Design review of a minibinder against pyruvoyl-dependent arginine decarboxylase AaxB

The target is pyruvoyl-dependent arginine decarboxylase AaxB from Bacillota.

Target sequence: MIAKPEHFIIVASKAEANHTLTAFDAALLKAGLGNVNLVRLSSILPPGCKEEKNGINFPPGAFVPTAYGSACSEKKGELIAAAVGIGFSEDSFGVIMEHSGSCNAEAAREKVEEMIKEAFAVRGLALKGIKIKSVEHRVEKAGAVIAAVALW

Starting binder: HIDVDAMSERELRVEIHHLASELDDDGNPNAAEIRAIMDVADDVEKVTIASLRAGARRLLELYEAEQ

Predicted complex (target, then binder):
């Protein structure tokens, strides 16, 4: 049984390494999500969940519920990006959207904003606020980007 | 050559993320400031062209100092 999270962080990072998986591992470390297991969420921020702007110290090996976008590449010169965002409702849950791939950060941010607006329109909910983080990286050898909302 | 005063908001956001990506590596003493500027560029609700111009100018200063 997963406990109802009361806190979230929203982060974005990028890294280089000799291999794509180690680049992704390094990006997680830089984002404050290293040494844990990400358990993928789809799109819902629990009601009353509050941001921890200074990060969360997770126990090593914790299973951390996370909605995230990521991209990895070994293609030198390729621009990769990731963005994640939260749409807030007034008194209810929030909606998390992400986009990642071969693009720049602004393109990823724009798509996340568009998807959040669509998600609220489909639900008939008033969108009371948006928070987005994005990152891009031009690959040198093996690069990775991640943008994530993690709950605890 | 970058003329911050001639750039649109979208162009400023693109340039901010590009410069931040070039600067944002381990051990950069300005890492917290760089992240704050990226957060301004990502801020849908409170961003102004003045804040984007200030962020872009600051990143250009940092980038040129590293060259």

All structures and outcomes here are model predictions, untested by experiment.

Step 1 is Asp39Glu, in the binder's second helix, where Asp39 forms a salt bridge with target Lys133. Given this mutation, the model would expect diminished binding. Glutamate keeps the bridge, but binder Val44 loses its packing against target Glu113, so the longer side chain may shift the fit.

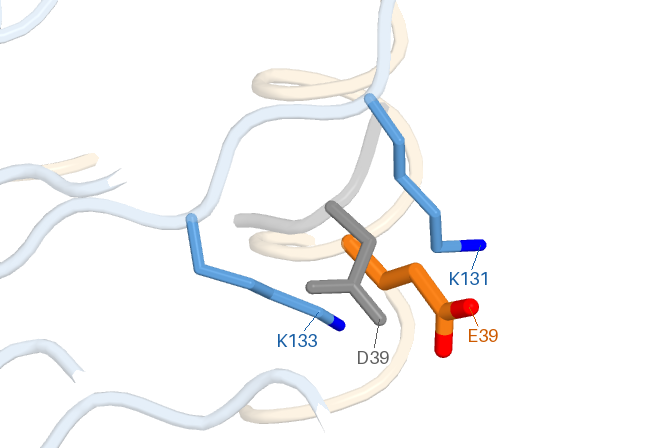
Asp39Glu near target Lys131 and Lys133, with the old side chain gray, the new one orange and target residues blue. In every panel, a dashed line is a polar contact in that particular model; the text follows the consensus of the predictions, so the two can differ.

Step 2 is Asp24Arg+Arg35Gln. Loop residue Asp24 grazes target Lys14 and Lys30, while Arg35, in the second helix, grazes target Ala12. The model estimates that the pair boosts binding, and it becomes the incumbent. Arg24 makes no lasting contact and Gln35 only brushes target Lys133, but binder Asp25 gains salt bridges to target Lys14 and Lys30. These probably explain the gain, though neither mutation can be credited alone.

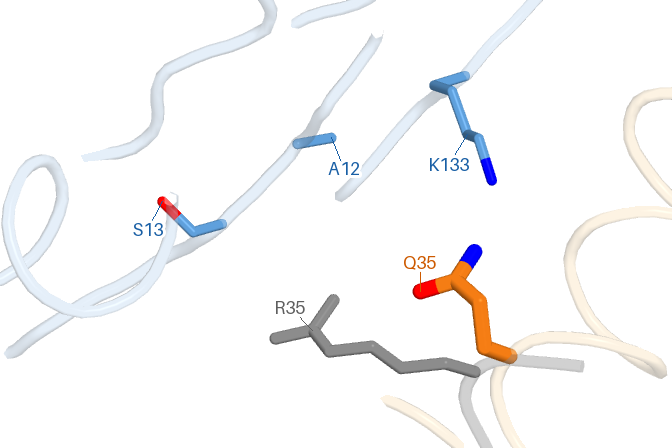
Arg35Gln with target Ala12, Ser13 and Lys133.

Step 3 is His17Phe, in the first helix, where histidine packs against target Ala105 and hydrogen-bonds to Ser134. In this variant, the binder's predicted hold is far weaker. The model cannot place it reliably, perhaps because a larger, nonpolar ring suits this partly polar site poorly.

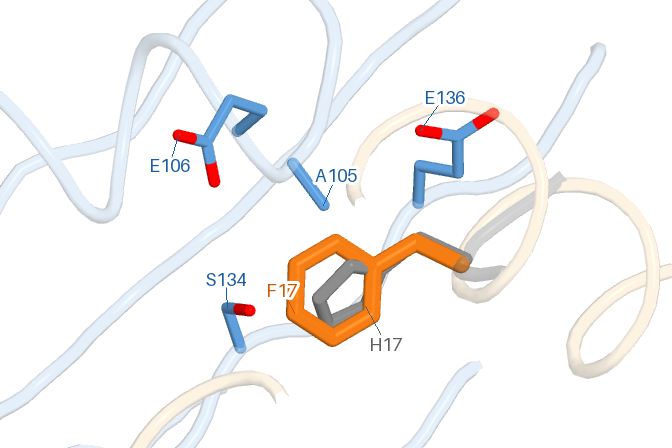
His17Phe overlaid on the earlier pose, with target Ala105, Glu106, Ser134 and Glu136.

Step 4 is His17Asn+Asp42Leu. Alongside the His17 contacts, Asp42 in the second helix packs against target Arg109, Ile132 and Lys133 and hydrogen-bonds to Ser134 and its backbone. Given both mutations, the model would expect greatly diminished binding. No dependable pose emerges. Asparagine lacks the ring and leucine cannot make side-chain hydrogen bonds, so either could be responsible.

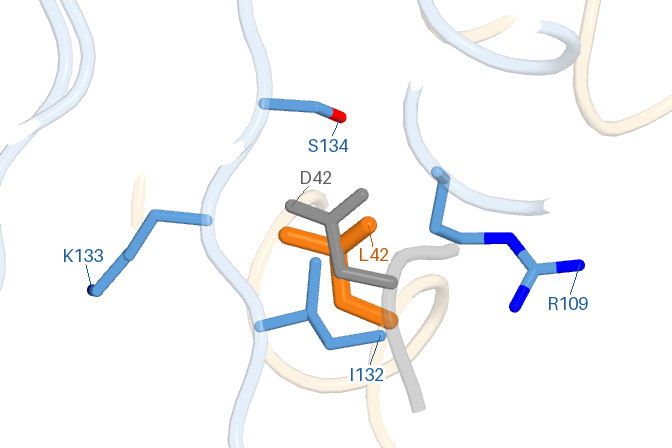
Asp42Leu overlaid on the earlier pose, with target Arg109, Ile132, Lys133 and Ser134.

Step 5 is Ala41Tyr, at a second-helix position that only skims target Arg109. The model estimates that it boosts binding, and it joins the incumbent. Tyrosine merely brushes target Ile132, so the benefit seems indirect. Binder Asp42 trades packing on target Arg109 and Ile132 for a backbone-to-backbone hydrogen bond with Ile132. Binder Arg13 now packs against target Arg109, and His17 packs against target Ser134 instead of hydrogen-bonding to it.

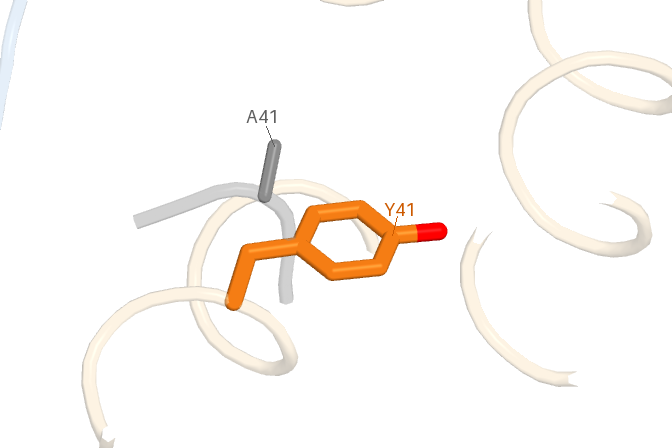
Ala41Tyr with the old binder overlaid on the new pose and no target residue close enough to draw.

Step 6 is Arg13Lys, in the first helix, where arginine rests against target Glu106 and Arg109 despite the latter's like charge. In this variant, the predicted hold is weaker. Lysine retains only Glu106, and binder Asp25 loses its bridge to target Lys30. New hydrogen bonds from binder Ser21 and Tyr41 do not compensate. Arginine's broad, flat tip may pack better here.

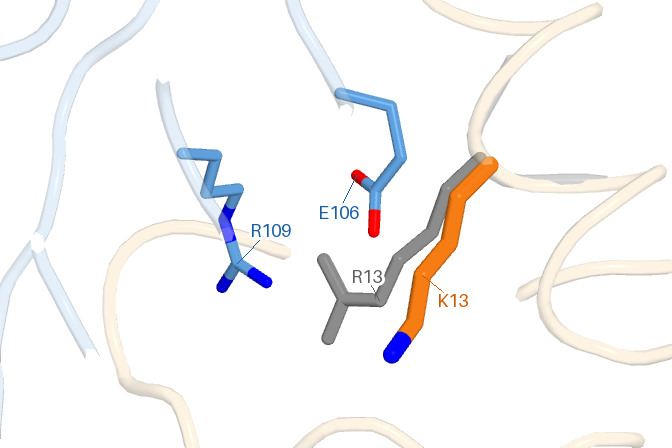
Arg13Lys with target Glu106 and Arg109.

Step 7 is Asp43Glu, in the loop after the second helix, where Asp43 forms a salt bridge with target Lys131. Given this mutation, the model would expect diminished binding. Glutamate only grazes target Ile130 and Lys131, and Asp25 again loses target Lys30, despite added contacts from binder Ser21 and Asp42. The shorter acid apparently positions its charge better.

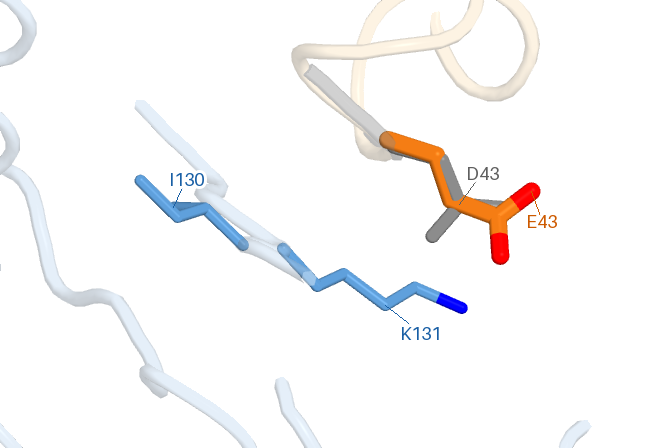
Asp43Glu with target Ile130 and Lys131.

Step 8 is Ser21Arg. This first-helix serine packs against target Glu136 and has a hydrogen bond to Lys14 involving backbone. The model estimates that the mutation sharply diminishes binding. It finds no convincing pose. Arginine could in principle pair with Glu136, but is probably too bulky here and brings positive charge near Lys14.

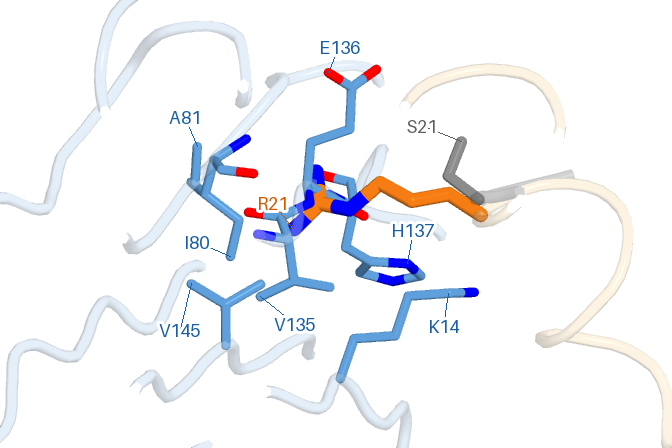
Ser21Arg overlaid on the earlier pose, with target residues including Lys14, Val135, Glu136 and His137.

Step 9 is Arg13Lys+His17Lys, replacing the residues that pack against target Glu106 and Arg109, and Ala105 and Ser134, respectively. In this variant, the predicted hold is far weaker. Its placement is uncertain. Arg13Lys alone was less damaging, which suggests that losing the histidine adds to the cost.

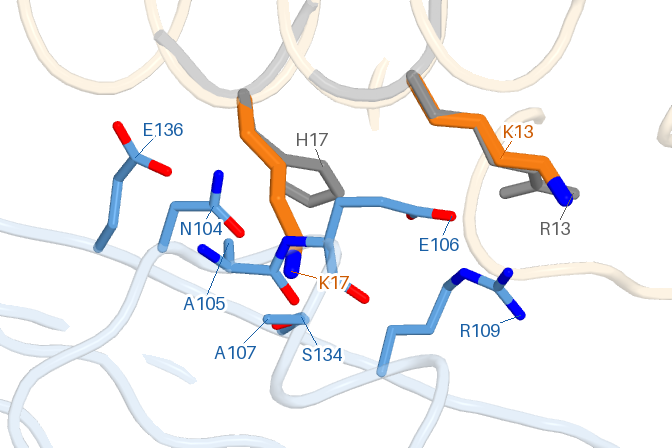
Arg13Lys+His17Lys overlaid on the earlier pose, with target residues including Ala105, Glu106, Arg109 and Ser134.

Step 10 is Val44Gln. This loop valine packs against target Ile130 and Ile132 and shares a backbone-to-backbone hydrogen bond with Ile130. Given the mutation, the model would expect improved binding, and the variant becomes the incumbent. Glutamine keeps those contacts and adds a hydrogen bond to target Arg109, although binder Asp26 loses a bridge to target Lys30. Its carbon chain likely supplies the packing while its amide reaches a polar partner.

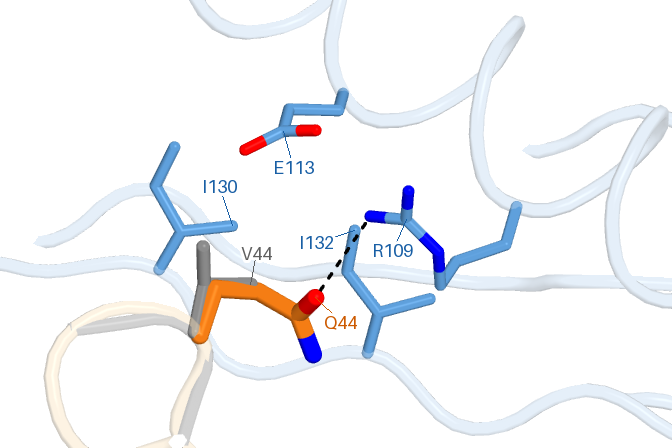
Val44Gln with target Arg109, Glu113, Ile130 and Ile132.

Step 11 is Asp25Ser, replacing the loop acid that bridges target Lys14 and Lys30. The model estimates that it sharply diminishes binding. Serine holds neither lysine. Binder Asp26 picks up Lys30 and Ser21 gains a hydrogen bond, but Asp43 loses target Lys131 and Glu45 loses its bond to the target Ile130 backbone. The charge at position 25 may therefore steady the whole pose.

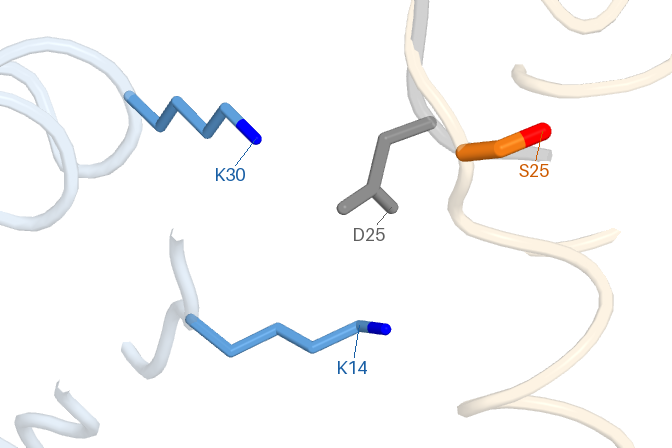
Asp25Ser with target Lys14 and Lys30.

Step 12 is Gln44Pro, where glutamine engages target Arg109, Ile130 and Ile132. In this variant, the predicted hold is far weaker. Proline keeps only the packing on Ile130, and neighboring Asp43 and Glu45 lose their bonds to the target. Unlike valine and glutamine, proline has no backbone NH to donate, and its rigidity probably disturbs the loop's fit against the target strand.

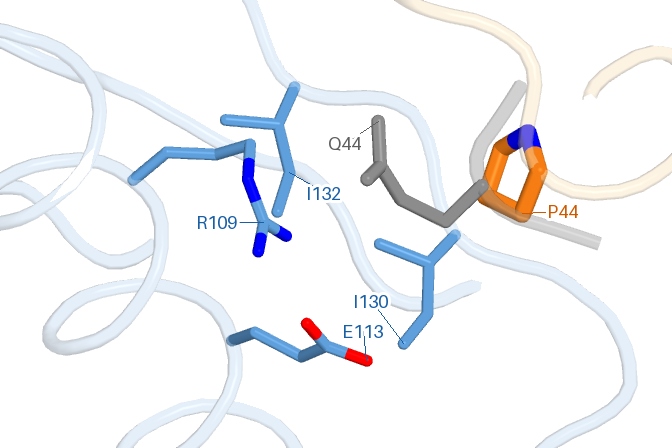
Gln44Pro with target Arg109, Glu113, Ile130 and Ile132.

Step 13 is Asp42Leu+Glu45Arg. Asp42 now packs and forms a salt bridge with target Lys133, besides its backbone bond to Ile132, while loop residue Glu45 hydrogen-bonds to the target Ile130 backbone. Given the pair, the model would expect greatly diminished binding. No trustworthy pose results. Losing two acids and adding a positive charge beside a lysine-bearing strand is a plausible cause, but the mutations cannot be separated.

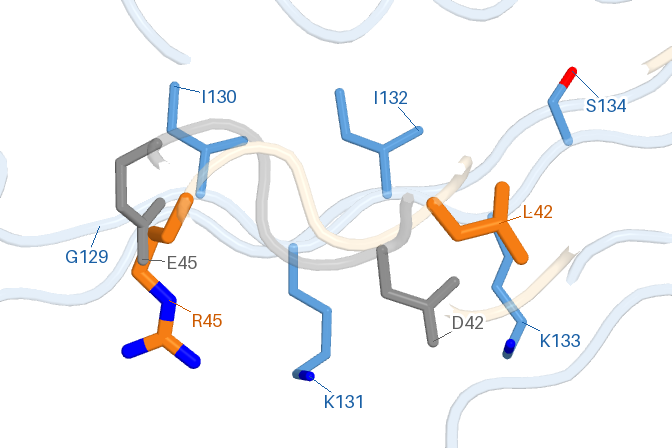
Asp42Leu+Glu45Arg overlaid on the earlier pose, with target Gly129 through Ser134.

Step 14 is Gln35Thr, where glutamine just brushes target Lys133. The model estimates that it sharply diminishes binding. Threonine makes no persistent target contact, but so small a change in contacts does not explain the drop. One possibility is that its branched side chain unsettles the second helix.

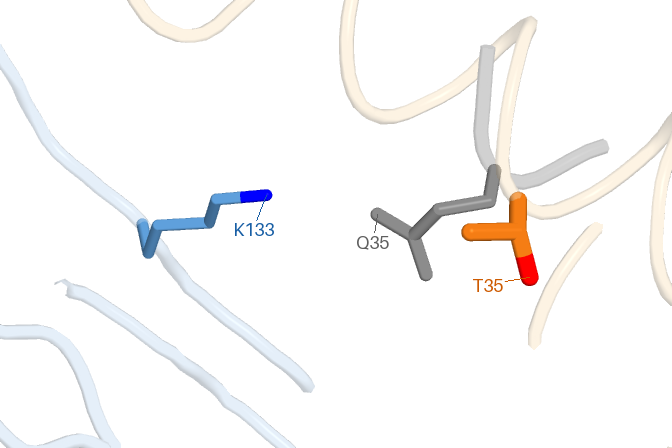
Gln35Thr with target Lys133.

Step 15 is His17Lys alone, replacing the ring that packs against target Ala105 and Ser134. In this variant, the predicted hold is far weaker. The model cannot dock it with confidence, so this mutation suffices to cause a loss like that in step 9. A flexible, charged chain seems a poor substitute for the compact ring.

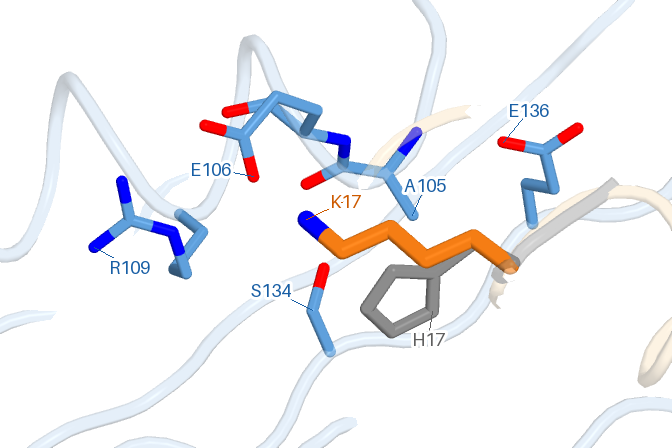
His17Lys overlaid on the earlier pose, with target residues including Ala105, Arg109 and Ser134.

Step 16 is His17Asn+His18Arg, pairing a change at the same site with one at its first-helix neighbor, which lightly touches target Glu136. Given both, the model would expect greatly diminished binding. The pose is again unresolved. Every variant lacking His17 fares this way, making its loss the likelier cause, though neither mutation is isolated.

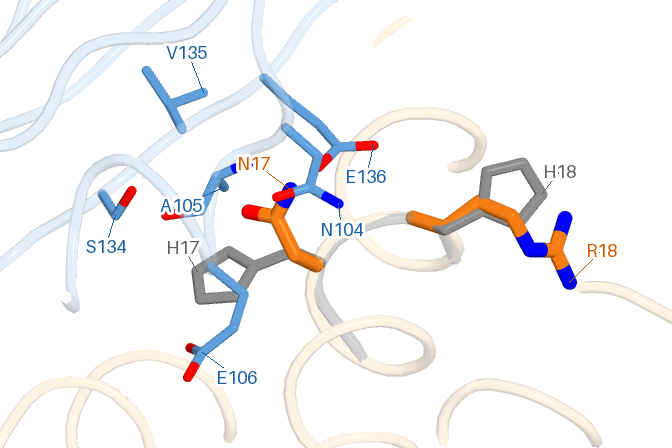
His17Asn+His18Arg overlaid on the earlier pose, with target residues including Ala105, Ser134 and Glu136.

The best design is the incumbent from step 10, carrying Asp24Arg+Arg35Gln+Ala41Tyr+Val44Gln. It is predicted to bind far better than the starting design, with a confidently modelled interface.

Final binder: HIDVDAMSERELRVEIHHLASELRDDGNPNAAEIQAIMDVYDDQEKVTIASLRAGARRLLELYEAEQ

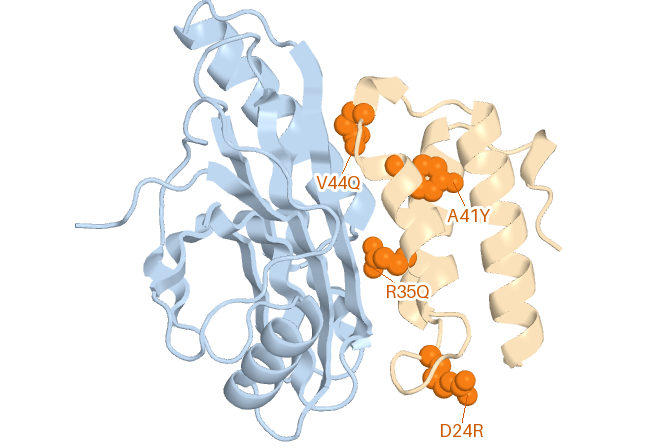
The final complex, with the target pale blue, the binder pale orange and side chains that differ from the start as orange spheres.

The predictions favor a binder that meets the target's lysines with well-placed acids: Asp25 for Lys14 and Lys30, Asp39 and Asp42 for Lys133, and Asp43 for Lys131. At positions 39 and 43, aspartate is preferred to glutamate. Binder residues 42, 44 and 45 should keep their hydrogen bonds to the backbone of target Ile130 and Ile132. Glutamine suits position 44, packing against both isoleucines while reaching target Arg109.

On the first helix, the favored arrangement has His17 against target Ala105 and Ser134, a small Ser21 by Lys14 and Glu136, and Arg13 against Glu106 and Arg109. Binder Arg10 and Val14, never varied, contact target Glu110 and Glu106, respectively. Gln35 and Tyr41 are worth keeping despite their faint contacts. The predictions argue against replacing His17, removing the charge at 25, or placing arginine at 21, threonine at 35 or proline at 44. Leucine at 42 is also suspect, although it was only tried alongside other mutations.